A surface that mixes greasy and charged groups poses an awkward chemical problem. A binder has to cover the nonpolar side chains without burying the polar ones unpaired, and any hydrogen bond it takes from water needs a substitute. Here such a surface belonged to the transcription antitermination protein RfaH from Bacteroidota, and the binder was a nanobody. Nothing was measured at the bench, so every structure and outcome below is a computed prediction.

The target sequence: MNFIIGWYILYVKSRCEKKVYESLKDISLESFLPQTKTIKQWSDRKKIIVKPLFPSYVFVNVNSSLEFHKALSVNGACTYIRFGKEYARVTEKEINQLKLLIGDKNISDIETHAELPKIGEVKKITYGPLNGLDCEIIKADNHNKIIVRIDSLQQNIMATIPSYILSKTSII

The starting nanobody: EVQLQASGGGLVQAGGSLRLSCAASRSLYNAILMGWYRQAPGKQRELVASIFSNGYLDYPDSVKGRFAISRDNAENTVYLQMNSLKPEDTAVYYCNTKWPPGREFWGQGTQVTVSS

Predicted starting complex, target first:
Amino acid sequence: MNFIIGWYILYVKSRCEKKVYESLKDISLESFLPQTKTIKQWSDRKKIIVKPLFPSYVFVNVNSSLEFHKALSVNGACTYIRFGKEYARVTEKEINQLKLLIGDKNISDIETHAELPKIGEVKKITYGPLNGLDCEIIKADNHNKIIVRIDSLQQNIMATIPSYILSKTSII
Amino acid sequence: EVQLQASGGGLVQAGGSLRLSCAASRSLYNAILMGWYRQAPGKQRELVASIFSNGYLDYPDSVKGRFAISRDNAENTVYLQMNSLKPEDTAVYYCNTKWPPGREFWGQGTQVTVSS
């Protein structure tokens, strides 16, 4: 059976996502750990908590069967995710969509949803910091919610963005 | 939706053995892992064994060498063999399964009581 090059999903032990990500870098494997920032309310303060967008997931860009097995040798790596008989792969476009989404400083309230009905038409943002992002848009009075669908993960990402990012000049 | 039914608990003397079973309502082929957790009165639920889709096994030090998790995919059943039981193993034991893309299902508990 021929090996297929691309992005795979490495499932790791709980709370080992960062360690595995760094270990993969140390053995020269291209990897991606999407993280989000969440504000946690303490009694008289707010603290910013950084956590994985997909708990226990680390993405690895694998260029050979040797690299595929090498990634599993990292302490804390457990298995690759499968959907059916095949290991799940994520497209380069989907990886880039995730990078756009988590890289924007003004996006808030990022959540993942395994099942989320289609809400509206998919639009492409063509201007500004989210240029290239494909999303569904739910308009509200003072803010907009977007849905980014990552079909290869069977996951949907909801986020809140400032109204100015979705001005008429930034969407086709 | 996956329903899990745990069974096989009971009363046993210290040093004894028990085998727990967890029957799933559907095939476990696509599960990421199956696990066993336990919760003693007044304590938080803790992991005692996991078996991953590729056969990788994970145990905390407290049970390593005494407990063994296994599965029978044909019967959609996961087992926990518990040997050399100690009174501190007394707890309600729960089975659990995790599925992509982040779904988690829990069974009802089965009581294990280890007398001194």

Numbering runs sequentially along each chain, rather than by an antibody scheme. All replacements were in the nanobody, and each mutant was built on and compared with the best design so far, called the template.

## Mutant 1: L33A and F52Y

L33A shortened a CDR1 side chain, and F52Y added a hydroxyl in CDR2. The starting design had no reliable placement on RfaH, so neither old residue had known partners. The mutant was predicted to associate far more readily, and it became the template.

Y52 lay against the target's Y11, C78 and T79, while A33 made no consistent contact. Tyrosine plausibly suited this partly polar patch, and alanine may have made room nearby, but their contributions could not be separated.

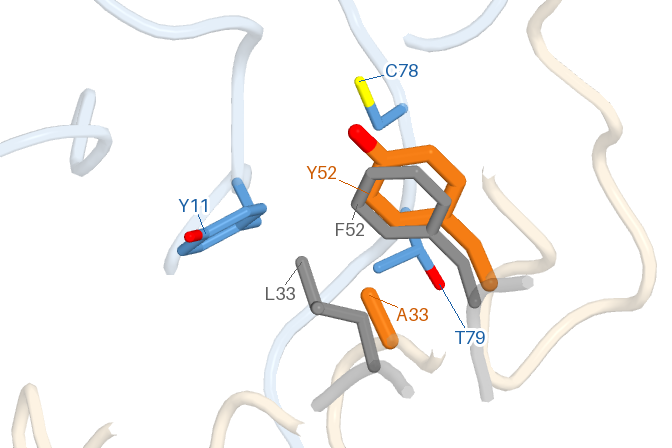
F52Y and L33A near the target's Y11, C78 and T79, with old side chains in gray, new ones in orange and target residues in blue. These views use one predicted model apiece and draw its polar contacts as dashes; the discussion ignores those that don't recur across predictions.

## Mutant 2: D58N and P100E

D58N neutralized a CDR2 aspartate that formed a salt bridge with the target's K13. P100E put an acid in CDR3, where proline rested on the target's F83. There was reason to expect much weaker binding, and the template stayed.

The mutant could not be placed with confidence. Losing a charge pair and pressing a carboxylate toward an aromatic ring could each have been responsible.

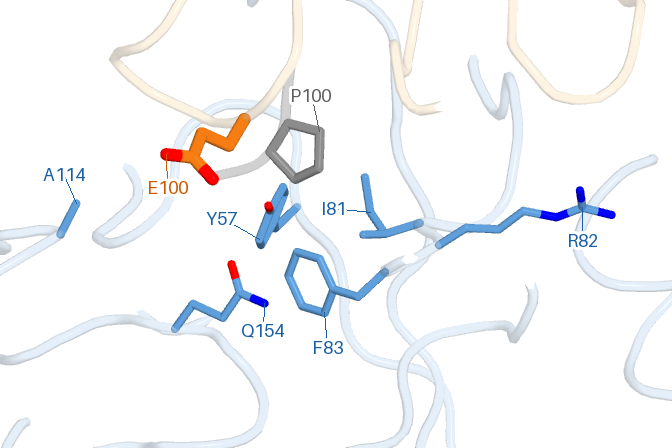
P100E laid onto the template's pose, near the target's Y57, I81, R82 and F83.

## Mutant 3: Y52D and P101G

Y52D removed the ring that covered the target's Y11, C78 and T79. P101G replaced a CDR3 proline that touched the target's Q155 and made a backbone hydrogen bond to it. With both applied, predicted binding weakened sharply, so neither was kept.

No dependable pose emerged. A short, charged aspartate was probably a poor cover for that patch, though glycine may also have loosened CDR3.

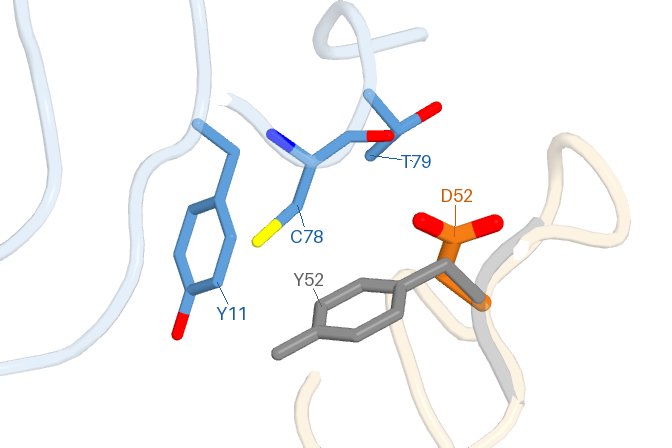
Y52D laid onto the template's pose, beside the target's Y11, C78 and T79.

## Mutant 4: I32L

I32 in CDR1 nestled against the target's Y11 and I81, and I32L exchanged it for its isomer. One would expect this mutant to bind far more weakly than the template, and it was dropped.

It too lacked a settled pose. Isoleucine branches closer to the backbone than leucine, so the position may have depended on shape as well as greasiness.

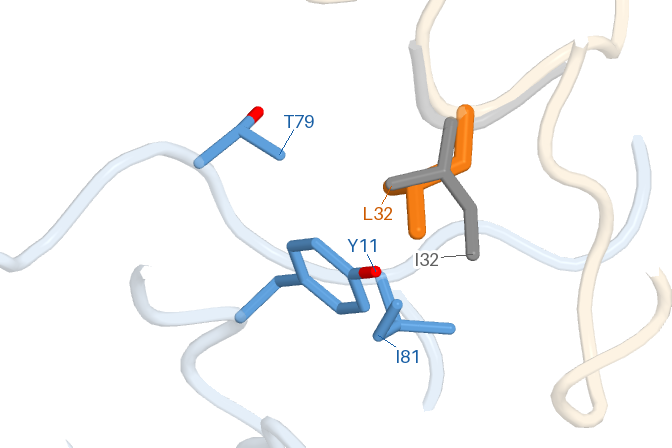
I32L laid onto the template's pose, beside the target's Y11, T79 and I81.

## Mutant 5: S53P and Y56P

Two prolines entered CDR2, replacing S53, which hydrogen bonded to the target's T79, and Y56, which leaned on the target's C78. The modelled mutant associated far less readily and was discarded.

Its position on RfaH was unresolved. Proline has no hydroxyl or backbone NH to offer, and either replacement could have distorted the loop.

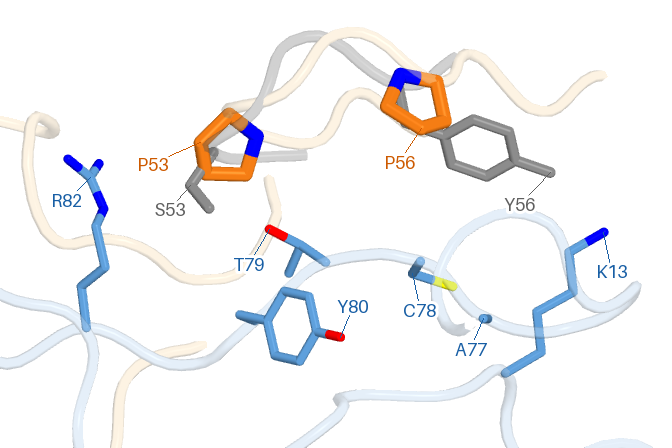
S53P and Y56P near the target's K13, A77, C78 and T79.

## Mutant 6: N30D and S53Q

N30D added a charge to a CDR1 residue that only grazed the target's G84. S53Q lengthened the side chain bonded to the target's T79. The calculations gave reason to expect weaker binding, and the template was unchanged.

D30 gained a hydrogen bond to the backbone of G84, but Q53 merely brushed the target from T79 to R82. The lost serine bond was a likely cost, although this pair did not isolate it.

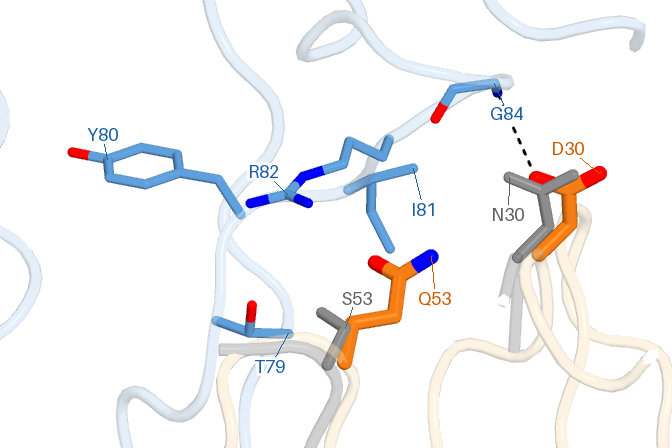
S53Q and N30D along the target's T79, Y80, I81, R82 and G84.

## Mutant 7: Y56R and G102L

Y56R replaced the ring on the target's C78 with a long, positive side chain. G102L enlarged a CDR3 glycine that hardly reached the target's Y57. Together they were predicted to strengthen binding, and both entered the template.

R56 hydrogen bonded to the target's backbone at L72 and A77, while L102 settled against the target's F54, Y57 and Q155. Arginine is well suited to exposed carbonyls and leucine to aromatic faces, so either or both could have supplied the gain.

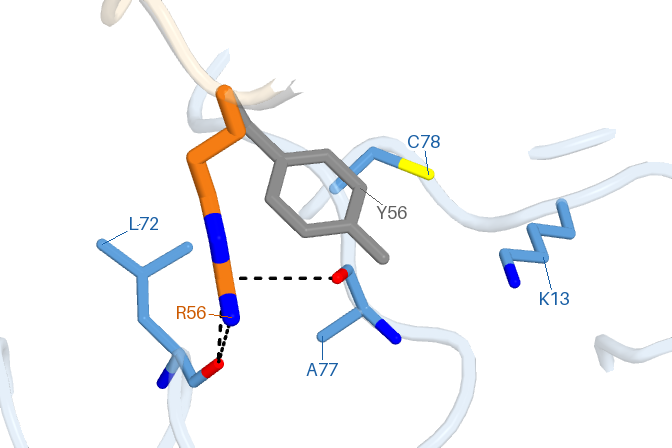
Y56R beside the target's K13, L72, A77 and C78.

## Mutant 8: Y29P and N30A

In CDR1, Y29P replaced a tyrosine that hydrogen bonded to the target's R82, partly through backbone atoms. N30A trimmed its neighbor at the fringe of the target's G84. One would expect this mutant to bind about as tightly as the template, which was retained.

Neither new residue held a lasting contact. Giving these interactions up at little apparent cost suggested that this edge contributed little.

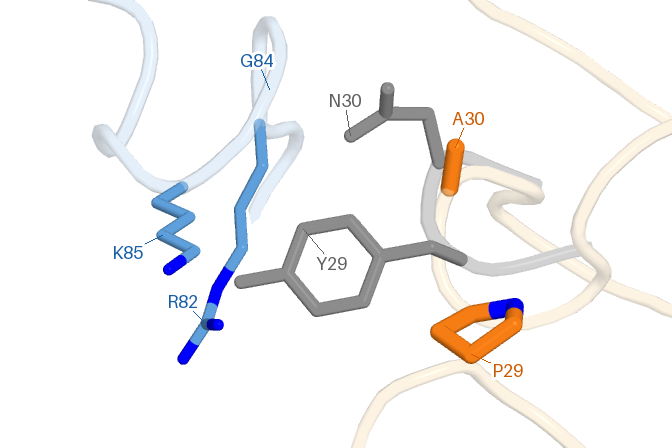
Y29P and N30A near the target's R82, G84 and K85.

## Mutant 9: N30D and I32L

N30D, beside the target's G84, was now combined with I32L, where isoleucine met the target's Y11 and I81. The mutant was predicted to associate less readily than the template and was set aside.

Both new residues kept the old partners, and the nanobody's L102 also reached the target's P55. These contacts did not explain the decline, though the earlier single replacement cast suspicion on I32L.

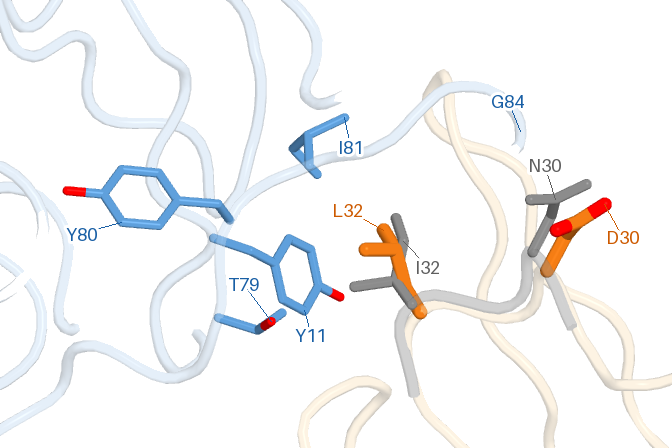
I32L and N30D near the target's Y11, T79, I81 and G84.

## Mutant 10: Y29P and D58E

Y29P again removed the tyrosine bonded to the target's R82, while D58E lengthened the acid paired with the target's K13. There was reason to expect a weaker complex, so the template remained.

P29 skimmed the target's G84, E58 kept the salt bridge, and L102 again reached the target's P55. Since Y29P had been tolerated alongside N30A, the more flexible glutamate was the likelier cause, but it was never tried alone.

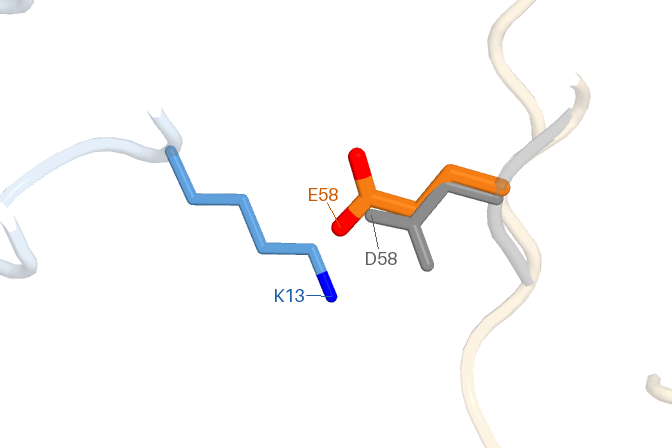
D58E beside the target's K13.

## Mutant 11: P101N

P101 sat against the target's Q154 and Q155, with a backbone hydrogen bond to the latter. When P101N was applied, predicted binding strengthened, and this mutant became the template.

N101 kept the bond to Q155 without the close packing, and the neighboring P100 gained a backbone hydrogen bond to the target's Y57. Releasing the proline ring may have let CDR3 settle into better hydrogen-bonding geometry.

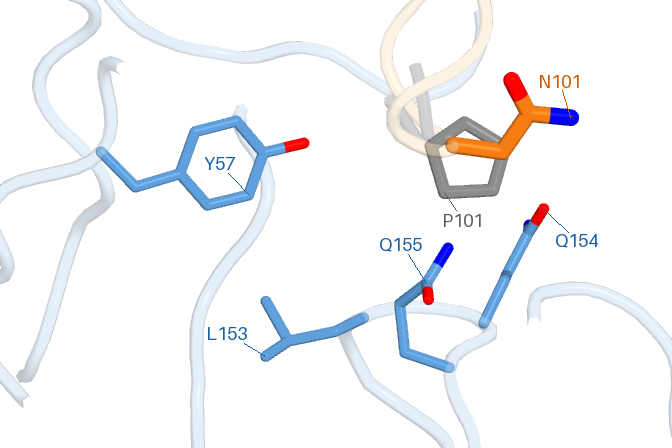
P101N near the target's Y57, L153, Q154 and Q155.

## Mutant 12: I32L

I32L was made alone in the updated template, where isoleucine still touched the target's Y11 and I81. One would expect the mutant to bind much more weakly, and isoleucine stayed.

Leucine reached the same partners, so the contacts gave no explanation. A subtler matter of fit or CDR1 conformation seemed likely.

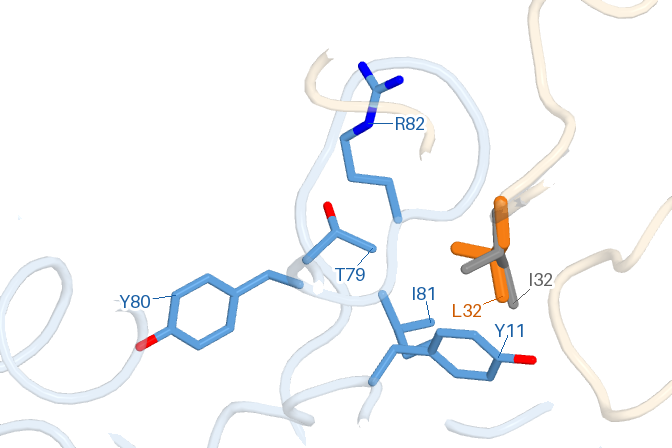
I32L among the target's Y11, T79, Y80, I81 and R82.

## Mutant 13: S53I

S53I exchanged the hydroxyl bonded to the target's T79 for a branched hydrocarbon. The mutant was computed to associate far less readily and was not carried forward.

I53 pressed against the target's T79 and R82 without the hydrogen bond. In CDR3, N101 met the target's Q154, but P100 lost its bond to Y57 and L102 left Q155. As with proline and glutamine, the position appeared to prefer something small and polar.

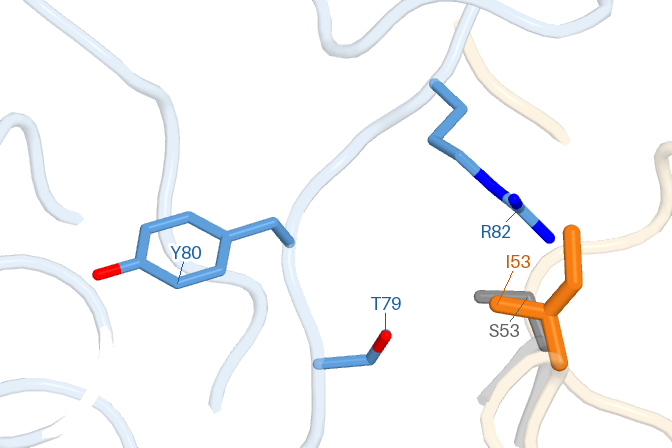
S53I beside the target's T79, Y80 and R82.

## Mutant 14: R56N

R56N shortened the arginine that lay on the target's L72 and bonded to the backbone there and at A77. The model gave reason to expect weaker binding, so arginine remained.

N56 bonded to the target's C78 backbone instead, and N30 gained a bond to the backbone of the target's G84. Asparagine probably lacked the reach to serve L72 and A77.

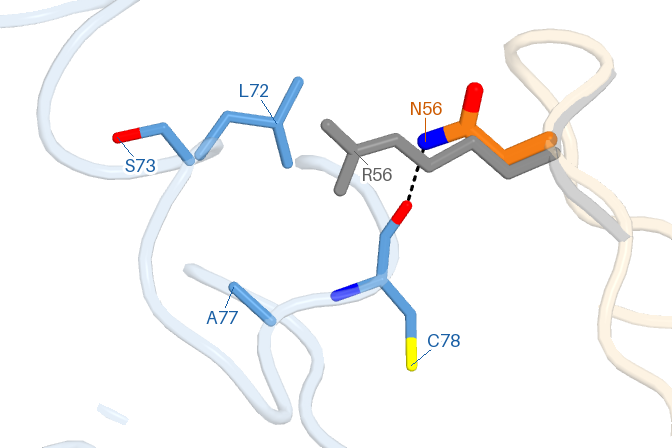
R56N near the target's L72, S73, A77 and C78.

## Mutant 15: R56D and N101W

R56D reversed the charge facing the target's L72 and A77. N101W put a large ring on the residue whose backbone bonded to the target's Q155. With both applied, predicted binding weakened, and the template stood.

The pose shifted. D56 formed a salt bridge with the target's K13, and W101 bonded through backbone to Y57 and Q155 while spreading over a largely nonpolar target patch including I9, I81, F83 and L153. The nanobody's Y52 moved toward K13 and S14, Y52 and S53 both lost T79, and I32 lost I81. The new contacts apparently did not repay those surrendered.

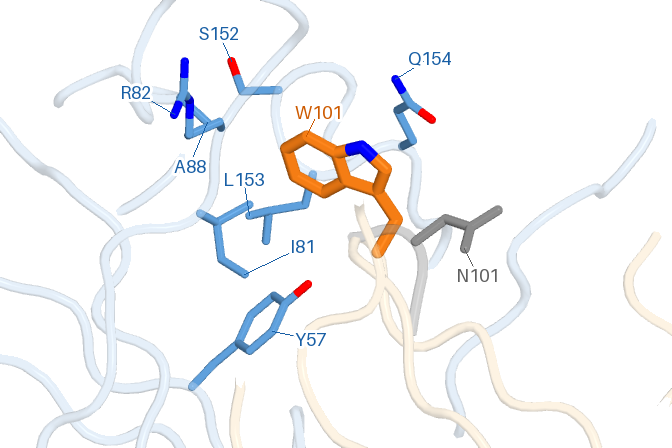
N101W near the target's Y57, I81, A88, L153 and Q154.

## Mutant 16: I32L and N101G

I32L, facing the target's Y11 and I81, was paired with N101G, which stripped the side chain from the residue bonded to the target's Q155. One would expect looser binding than with the template, and neither replacement was adopted.

L32 kept its partners, and the G101 backbone bonded to the target's Y57 and Q155. CDR2 rearranged, with Y52 moving toward K13 and S14, Y52 and S53 losing T79, and N54 trading its hydrogen bond to C78 for packing. Because I32L was unfavorable alone, glycine's own effect remained uncertain.

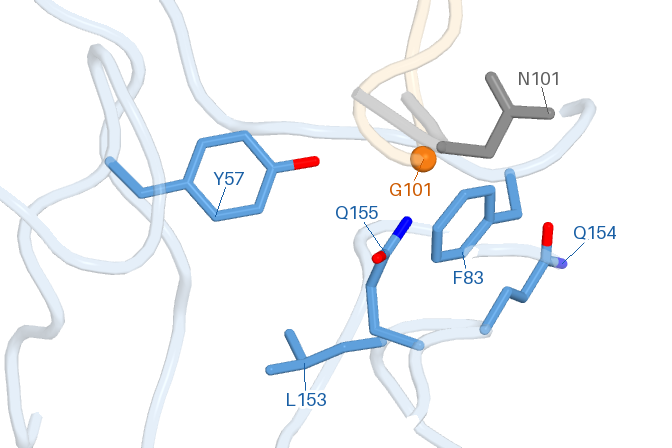
N101G near the target's Y57, F83, L153, Q154 and Q155.

## What this target wants

The best design was mutant 11, carrying L33A, F52Y, Y56R, P101N and G102L. It had a confidently modelled interface and was predicted to bind far better than the start.

Its sequence: EVQLQASGGGLVQAGGSLRLSCAASRSLYNAIAMGWYRQAPGKQRELVASIYSNGRLDYPDSVKGRFAISRDNAENTVYLQMNSLKPEDTAVYYCNTKWPNLREFWGQGTQVTVSS

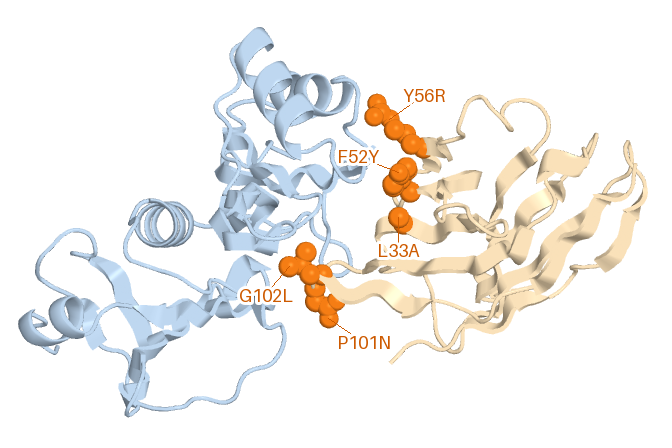
The final complex, with the target in pale blue, the nanobody in pale orange and side chains that differ from the start as orange spheres.

The predictions favored a closely fitted center, with nanobody I32 against the target's Y11 and I81, Y52 over Y11, C78 and T79, and a small hydroxyl at 53 bonding to T79. Around it, nanobody N54 and the long donor R56 engaged the target's backbone, while D58 and R103 paired with the target's K13 and E115. In CDR3, they favored P100 on the target's F83, asparagine over proline at 101, and a hydrophobic L102 against the target's F54 and Y57. Of these, only positions 32, 53, 56 and 101 were tested singly.

The clearest things to avoid were leucine at 32, hydrophobic bulk at 53 and a short side chain at 56. Acids at 52 or 100 and prolines in CDR2 were suspect, though seen only in pairs, while positions 29 and 30 looked more forgiving. Overall, the predictions favored preserving the fit around the target's Y11 and T79 over collecting extra contacts elsewhere.